The target was a chorismate mutase from Spirochaetota, possibly a single domain of it.

Target sequence: MPILKKLLDVRGAISFKEDNYSSIESAILKFFSVFFNKNKLKNANILSVIVVAPPSLKSCYPCSILRKNGFTFPCITVSDILVDGTPQNILRFLIRIKSHRKVEALYLEEAENLLRNIDKNNTES

Starting nanobody, numbered sequentially along the chain: QVQLVESGGGLVQPGGSLRLSCVASGFTVKNYIMNWFRQAPGKEREFVAGVTNTGGNTYYADSVKGRFTVSRDDAKNTVYLQMNSLKPEDTGVYYCKRLNVNDAPDLWGQGTQVTVSS

Modelled complex:
Amino acid sequence: MPILKKLLDVRGAISFKEDNYSSIESAILKFFSVFFNKNKLKNANILSVIVVAPPSLKSCYPCSILRKNGFTFPCITVSDILVDGTPQNILRFLIRIKSHRKVEALYLEEAENLLRNIDKNNTES
Amino acid sequence: QVQLVESGGGLVQPGGSLRLSCVASGFTVKNYIMNWFRQAPGKEREFVAGVTNTGGNTYYADSVKGRFTVSRDDAKNTVYLQMNSLKPEDTGVYYCKRLNVNDAPDLWGQGTQVTVSS
């Protein structure tokens, strides 16, 4: 019997080492490999992805890397805003998902610091 | 017929090394991202390492970074996982997986047991 799928918006992030193709490829493919396995996802579960890149990123389009590697969901890369003190080595994701399972956010490598900051920001103002 | 077969697991003392192999049949590994996962008893499978189809770029779980090295030999249609400085928490069944998010069902090997114990 079919199980009702729910529409979810899920956040994630990962750091990269350098602004070059190899480093960005490693970061984004690690993120999606882990995210898909952790949440038991396939392409058909992903309705869209927004990749938020630091304004300084020059080497490549992260969404192009995803397409080349079989991640065929709709994807667009946008530039982050520049706020003093914000790390410039983080890719952030907003992922729209259709799934009958709970889907957990994923923060990897240096991006784990964003979890700490998210909790602080949620309690301010 | 499409399959992945892991080998090279075994019993090793802490600090030791093992090299796992994953031989592919029915498809060419060079066209795919290949991953290693592991599963300890009573736990979910967890990501260990990946190697890309272009340029041989690699990426690792934080728990194994600096100790494990993934590679592939396209001529032998084989992926390797070199595991150094092994720890008891590395114990588990190690699985090779072809990353193809359109496959149904997922293409996994049958696994090879790694046990790190005194």
């Amino acid at each position: 019997m079919p199980i009702l799928k729910k529409l979810l918006d899920v956040r994630g992030a990962i750091s990269f080492k350098e602004d070059n193709y190899s480093s960005i490829e490693s970061a984004i493919l690690k993120f999606f490999s882990v995210f898909f396995n952790k949440n038991k996802l396939k392409n058909a579960n992903i309705l869209s992805v927004i990749v938020v890149a630091p304004p300084s990123l020059k080497s490549c389009y992260p969404c192009s890397i995803l397409r080349k590697n079989g991640f065929t969901f709709p994807c667009i890369t946008v530039s982050d805003i520049l706020v003093d003190g914000t790390p410039q080595n983080i890719l952030r994701f907003l992922i729209r998902i259709k799934s009958h399972r709970k889907v957990e956010a994923l923060y990897l490598e240096e991006a784990e610091n964003l979890l700490r900051n998210i909790d602080k920001n949620n309690t301010e103002s | 017929q499409v399959q992945l077969v892991e080998s090279g697991g075994g019993l090793v003392q802490p600090g030791g090394s093992l090299r796992l192999s994953c031989v592919a049949s029915g498809f060419t590994v060079k066209n795919y991202i290949m991953n290693w996962f592991r599963q300890a008893p009573g736990k979910e499978r967890e990501f260990v390492a990946g190697v890309t189809n272009t340029g041989g770029n690699t990426y690792y779980a934080d728990s194994v970074k600096g100790r494990f090295t993934v590679s592939r030999d396209d001529a032998k249609n084989t992926v390797y996982l070199q595991m150094n400085s092994l720890k008891p928490e590395d114990t588990g069944v190690y699985y090779c997986k072809r990353l193809n998010v359109n496959d149904a069902p997922d293409l996994w090997g049958q696994g090879t047991q790694v046990t790190v114990s005194s």

All structures and effects below are predictions from a structural model and have not been verified by experiment.

Engagement of the target by the N57T/L99F mutant was predicted to persist about unchanged, so the starting design remained the reference. In CDR2, N57 had hydrogen-bonded to target S22, E25 and S26, whereas threonine kept only the bond to E25 and rested against S26. In CDR3, F99 added target S33 to the F71 contact made by leucine. Gains and losses may have cancelled.

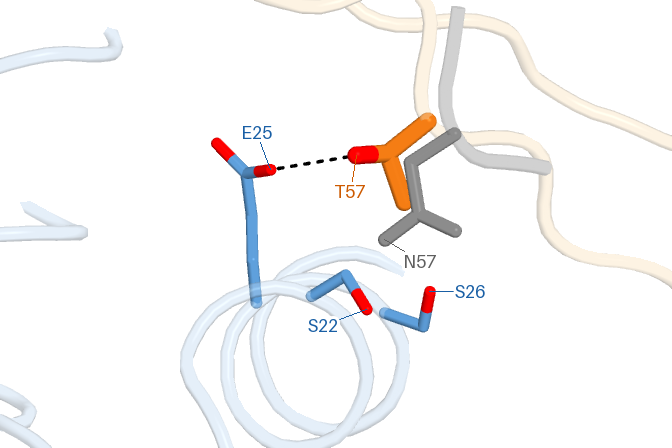
N57T near target S22, E25 and S26, with the old side chain gray, the new one orange and target residues blue. The close-ups each come from a single predicted structure, whose polar contacts are dashed; the discussion ignores those that don't recur across predictions.

The T52S/Y59I mutant was expected to bind far less tightly than the reference and was dropped. In CDR2, T52 had touched target E25, while Y59 lay across target S26, L29 and K30 and hydrogen-bonded to S33. Isoleucine lacks tyrosine's ring and hydroxyl, a plausible liability, but the mutant could not be placed reliably and neither substitution was isolated.

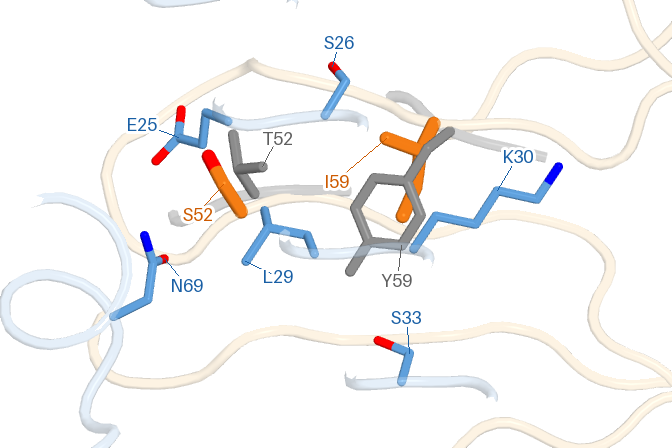
Y59I and T52S with target E25, S26, L29, K30, S33 and N69.

With N102G, predicted binding worsened sharply, and the reference stood. Glycine removed the CDR3 amide that had hydrogen-bonded to target N43, and it also makes a backbone more flexible. Either might have mattered in this background, but no dependable complex emerged to show how.

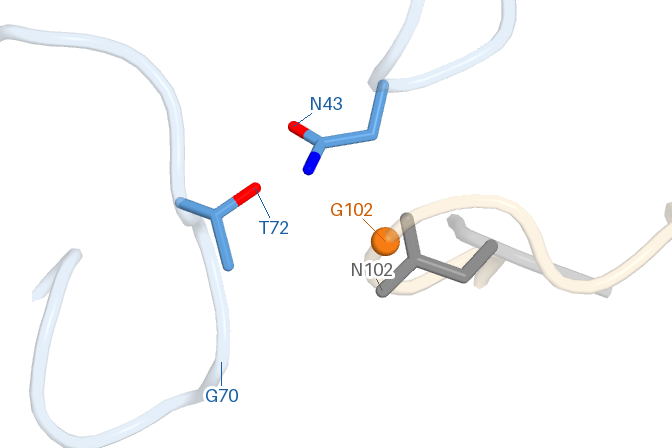
N102G with target N43, G70 and T72.

Due to V101S and D106Q, the modelled interaction was severely undermined, and both were discarded. In CDR3, V101 had nestled among target F36, N43, G70 and F71, and D106 had formed a salt bridge with target K42. The pair gave up a nonpolar side chain and a complementary charge together, leaving the binding orientation uncertain.

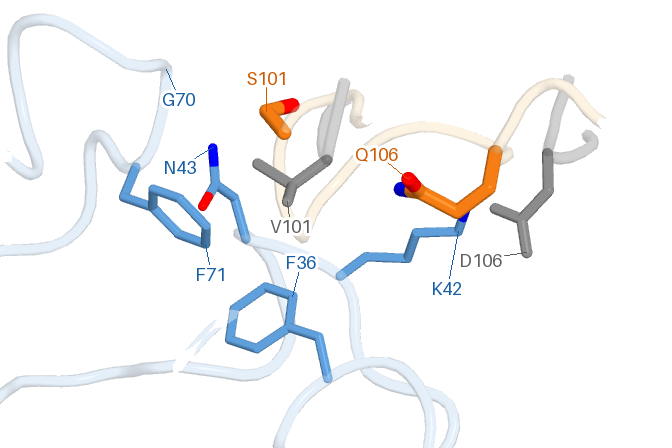
V101S and D106Q, laid onto the earlier design's pose, with target F36, K42, N43, G70 and F71.

After V29F, the binder was predicted to hold the target more tightly, and this mutant became the reference. Neither side chain at this CDR1 position made lasting contact with the target, so the effect was presumably indirect, perhaps through packing within the nanobody. Binder N35 gained a hydrogen bond to target S33, F47 came against that same serine, and the R45 backbone bonded to target N37. These apparently outweighed the loss of contacts from binder Y59 to target S33, V101 to N43 and D106 to K42.

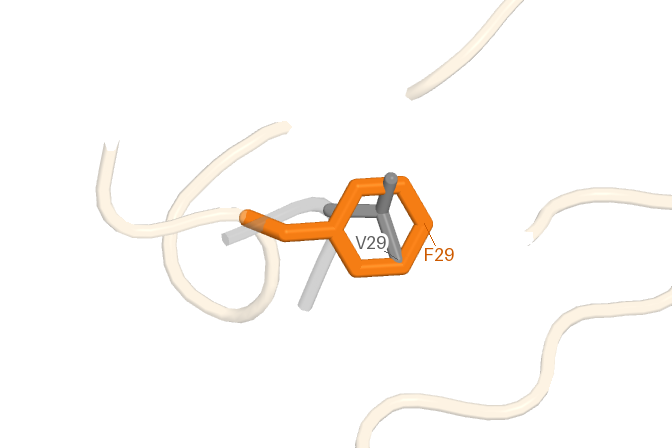
V29F, with no target residue close enough to be drawn.

The modelled interface after N57Q and V101P was much less stable, and the reference was kept. Proline actually touched more of the target than valine had, adding F36 and N43 to G70 and F71. The longer glutamine, however, lost all of N57's hydrogen bonds, and the neighboring T58 backbone let go of target S26. Disruption of CDR2 was the likelier cause, though the pair left this unproven.

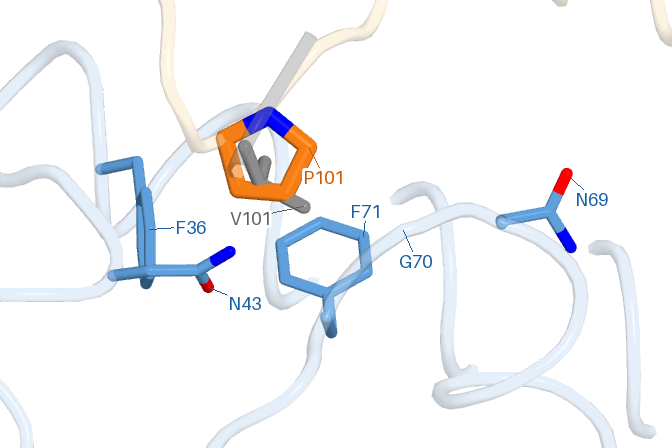
V101P with target F36, N43, N69, G70 and F71.

Predicted engagement by the N57H/T58N mutant waned greatly, and it was set aside. N57 and the T58 backbone had together fastened CDR2 to target S22, E25 and S26. A bulkier imidazole may have fitted that polar patch poorly, but the model offered no trustworthy arrangement to inspect.

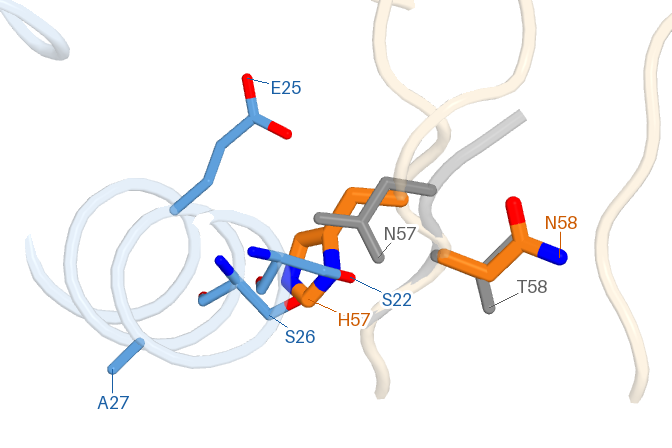
N57H and T58N, laid onto the earlier design's pose, with target S22, E25, S26 and A27.

Taken alone, P105E was expected to weaken binding drastically, so proline stayed. This CDR3 residue had no persistent target contact, and the mutant found no well-defined position on the target, so contacts did not explain the result. Proline restricts the backbone and may have held the loop in a useful shape.

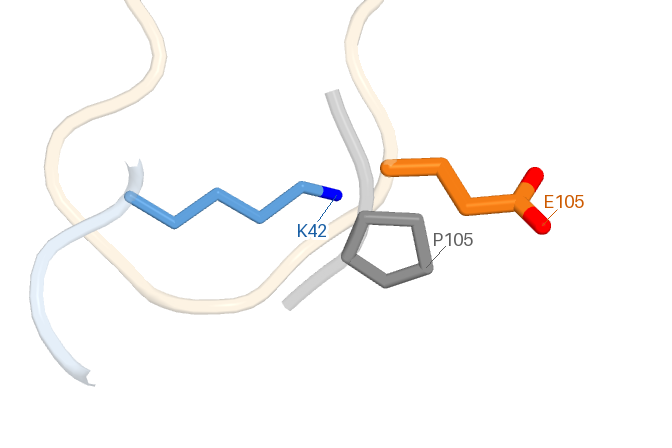
P105E with target K42.

For G55S with N102G, computed binding improved, and the pair entered the reference. In CDR2, serine supplied a hydroxyl that hydrogen-bonded to target E25, which glycine had not contacted. In CDR3, G102 traded asparagine's bond to target T72 for a backbone-to-backbone bond with G70, while binder Y59 regained its bond to target S33. N102G had fared badly alone in the starting design, so its effect may have depended on V29F, or G55S may have compensated for it.

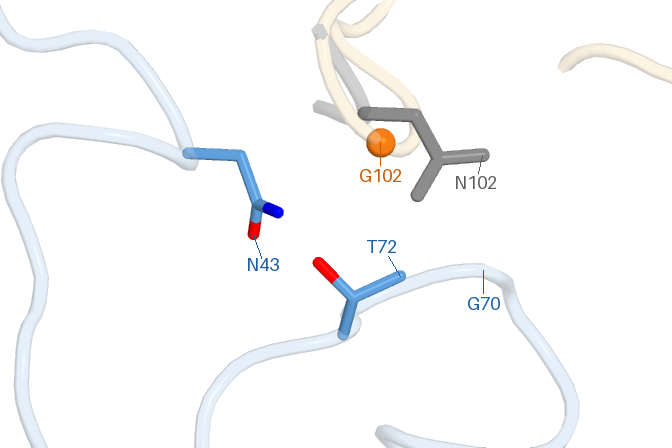
N102G with target N43, G70 and T72.

Due to S55T and N100A, the predicted interaction was greatly undermined, and neither was retained. Threonine preserved the bond to target E25 and added contact with Y21. In CDR3, N100 had only grazed target K42 and N43, and alanine still brushed N43. These small changes, along with a new salt bridge from binder E44 to target K40, did not account for the decline.

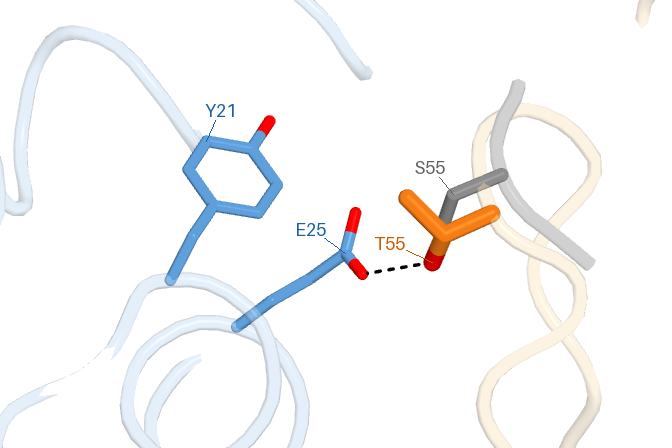
S55T with target Y21 and E25.

After N57S, the modelled binder held on far more loosely than the reference, which stayed in place. The shorter serine still hydrogen-bonded to target S22 and E25 but no longer to S26 or the S22 backbone. Asparagine's amide probably spanned this stretch of helix better. Threonine had lost bonds too without an overall penalty, but in an earlier background and accompanied by L99F.

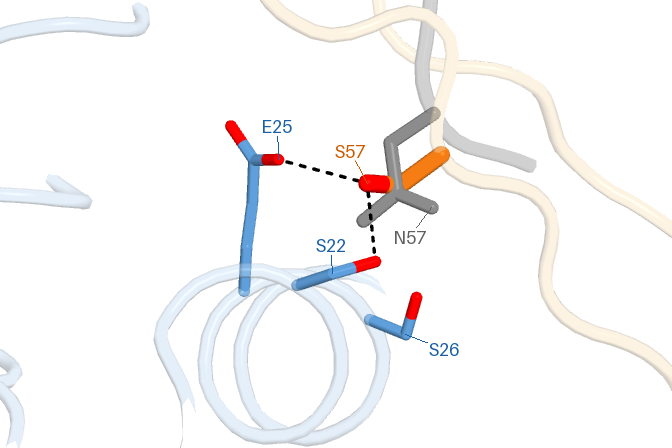
N57S with target S22, E25 and S26.

The interface after T52M and V101F was predicted to be less stable, and the mutant was not pursued. T52 had lightly touched target E25, L29 and N69, and V101 had rested on G70. The nanobody now bound in a different pose, with M52 against target P87 and E110, and F101 against T86, P87, I90, R92 and L114. One or both larger side chains may have been hard to accommodate at the original site.

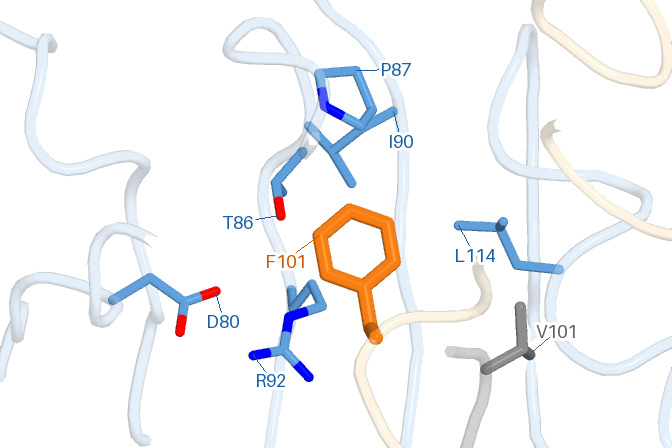
V101F, with the old binder laid onto the new pose, beside target D80, T86, P87, I90, R92 and L114.

Computed engagement by the N100D mutant fell steeply, leaving the reference unchanged. Aspartate lost asparagine's faint contacts with target K42 and N43, and binder R45 lost its backbone bond to target N37, although binder D106 recovered its salt bridge with K42. Since the mutant containing N100A had also fared poorly, the neutral amide may have helped to organize CDR3.

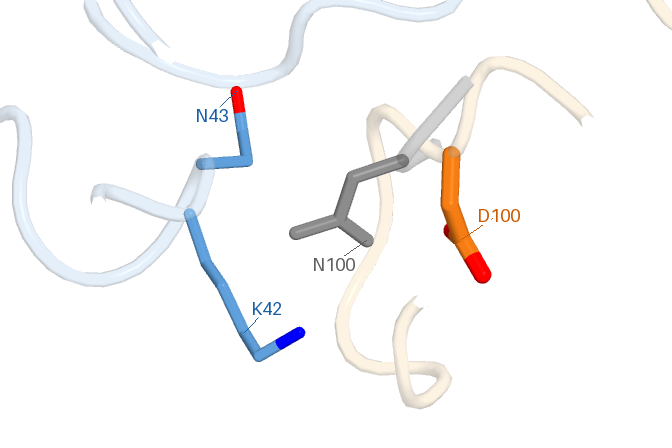
N100D with target K42 and N43.

The T54S/G102N mutant was expected to bind less tightly than the reference and was passed over. In CDR2, T54 had skimmed target E25, K68 and N69, while serine skimmed only E25. N102 kept the backbone bond to target G70, showing that it did not require glycine, and also touched T72. Binder K65 came near the similarly charged target K17, but no contact change clearly explained the loss.

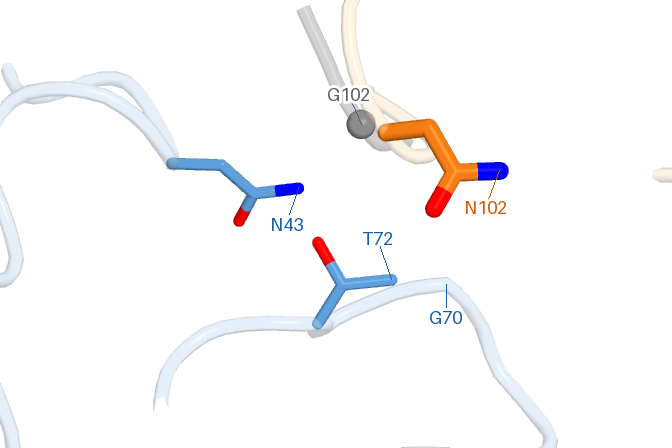
G102N with target N43, G70 and T72.

With N35H and T54L, predicted binding worsened markedly, and both were rejected. N35, in CDR1, had hydrogen-bonded to target S33, and T54 had sat beside polar and charged target residues. Histidine may have crowded the first site, or leucine may have been too large and nonpolar for the second, but the complex was too uncertain to tell.

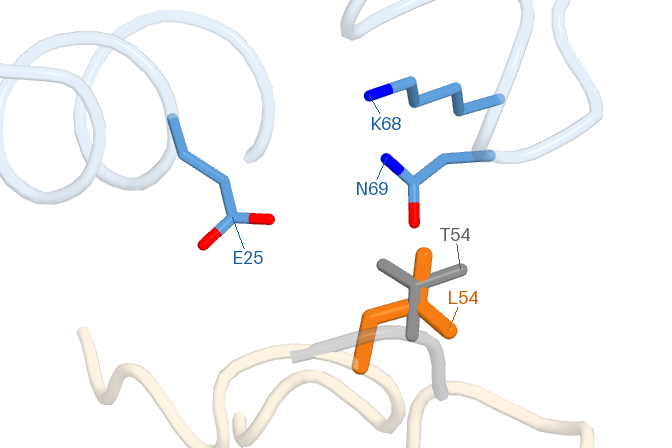
T54L with target E25, K68 and N69.

Due to T52S and L99M, the modelled interaction was reinforced, and this mutant became the reference. S52 hydrogen-bonded to target N69, which threonine had hardly touched, and binder T54 also bonded to N69. Where leucine had only brushed target S33 and F71, the longer, flexible methionine settled against F32, S33, F36 and F71, a largely aromatic patch suited to its nonpolar chain. Its neighbor N100 gained contact with target K42 and a backbone bond to N43. Either substitution could have driven the gain, and the result suggested that Y59I had been the greater liability in T52S/Y59I.

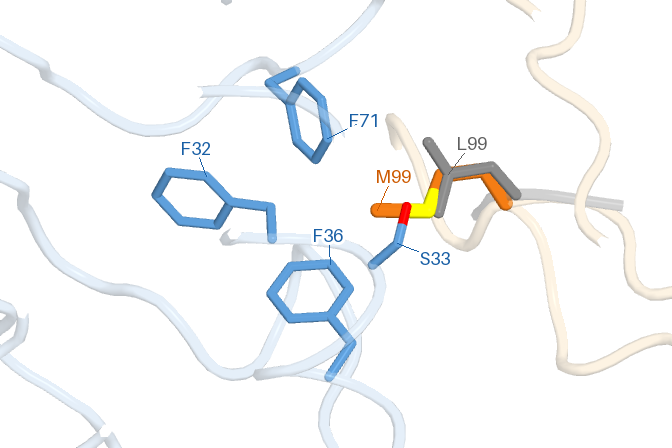
L99M with target F32, S33, F36 and F71.

The best design carried V29F, T52S, G55S, L99M and N102G. It was predicted to bind far better than the start, with a confidently modelled interface.

Final sequence: QVQLVESGGGLVQPGGSLRLSCVASGFTFKNYIMNWFRQAPGKEREFVAGVSNTSGNTYYADSVKGRFTVSRDDAKNTVYLQMNSLKPEDTGVYYCKRMNVGDAPDLWGQGTQVTVSS

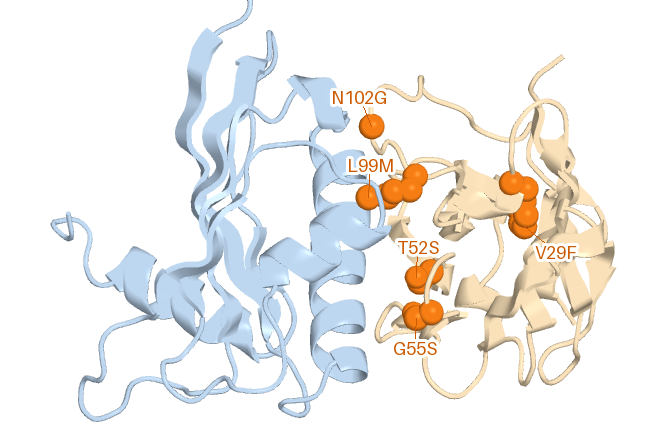
The final complex, with the target pale blue, the binder pale orange and side chains that differ from the start as orange spheres.

Overall, the predictions favored compact polar side chains in CDR2: asparagine at 57 for target S22, E25 and S26, serine at 55 for E25, and S52 and T54 for N69. Beside them, binder Y59 covered target S26, L29 and K30 and joined binder N35 in bonding to S33. The framework contributed F47 against target S33 and V34, F37 and the R45 backbone at target N37, and a salt bridge from D62 to target K30.

In CDR3, the favored combination was flexible, nonpolar M99 against the target's phenylalanines, neutral N100 along target L41 to N43, modestly sized V101 on G70 and F71, and G102 bonded to the G70 backbone. Binder F29 and P105 appeared to help without steadily touching the target. The predictions argued against serine at 57 and acidic residues at 100 or 105. More tentatively, because these came in pairs, they disfavored bulkier residues at 35, 52, 54, 57 or 101 and the loss of the Y59 ring.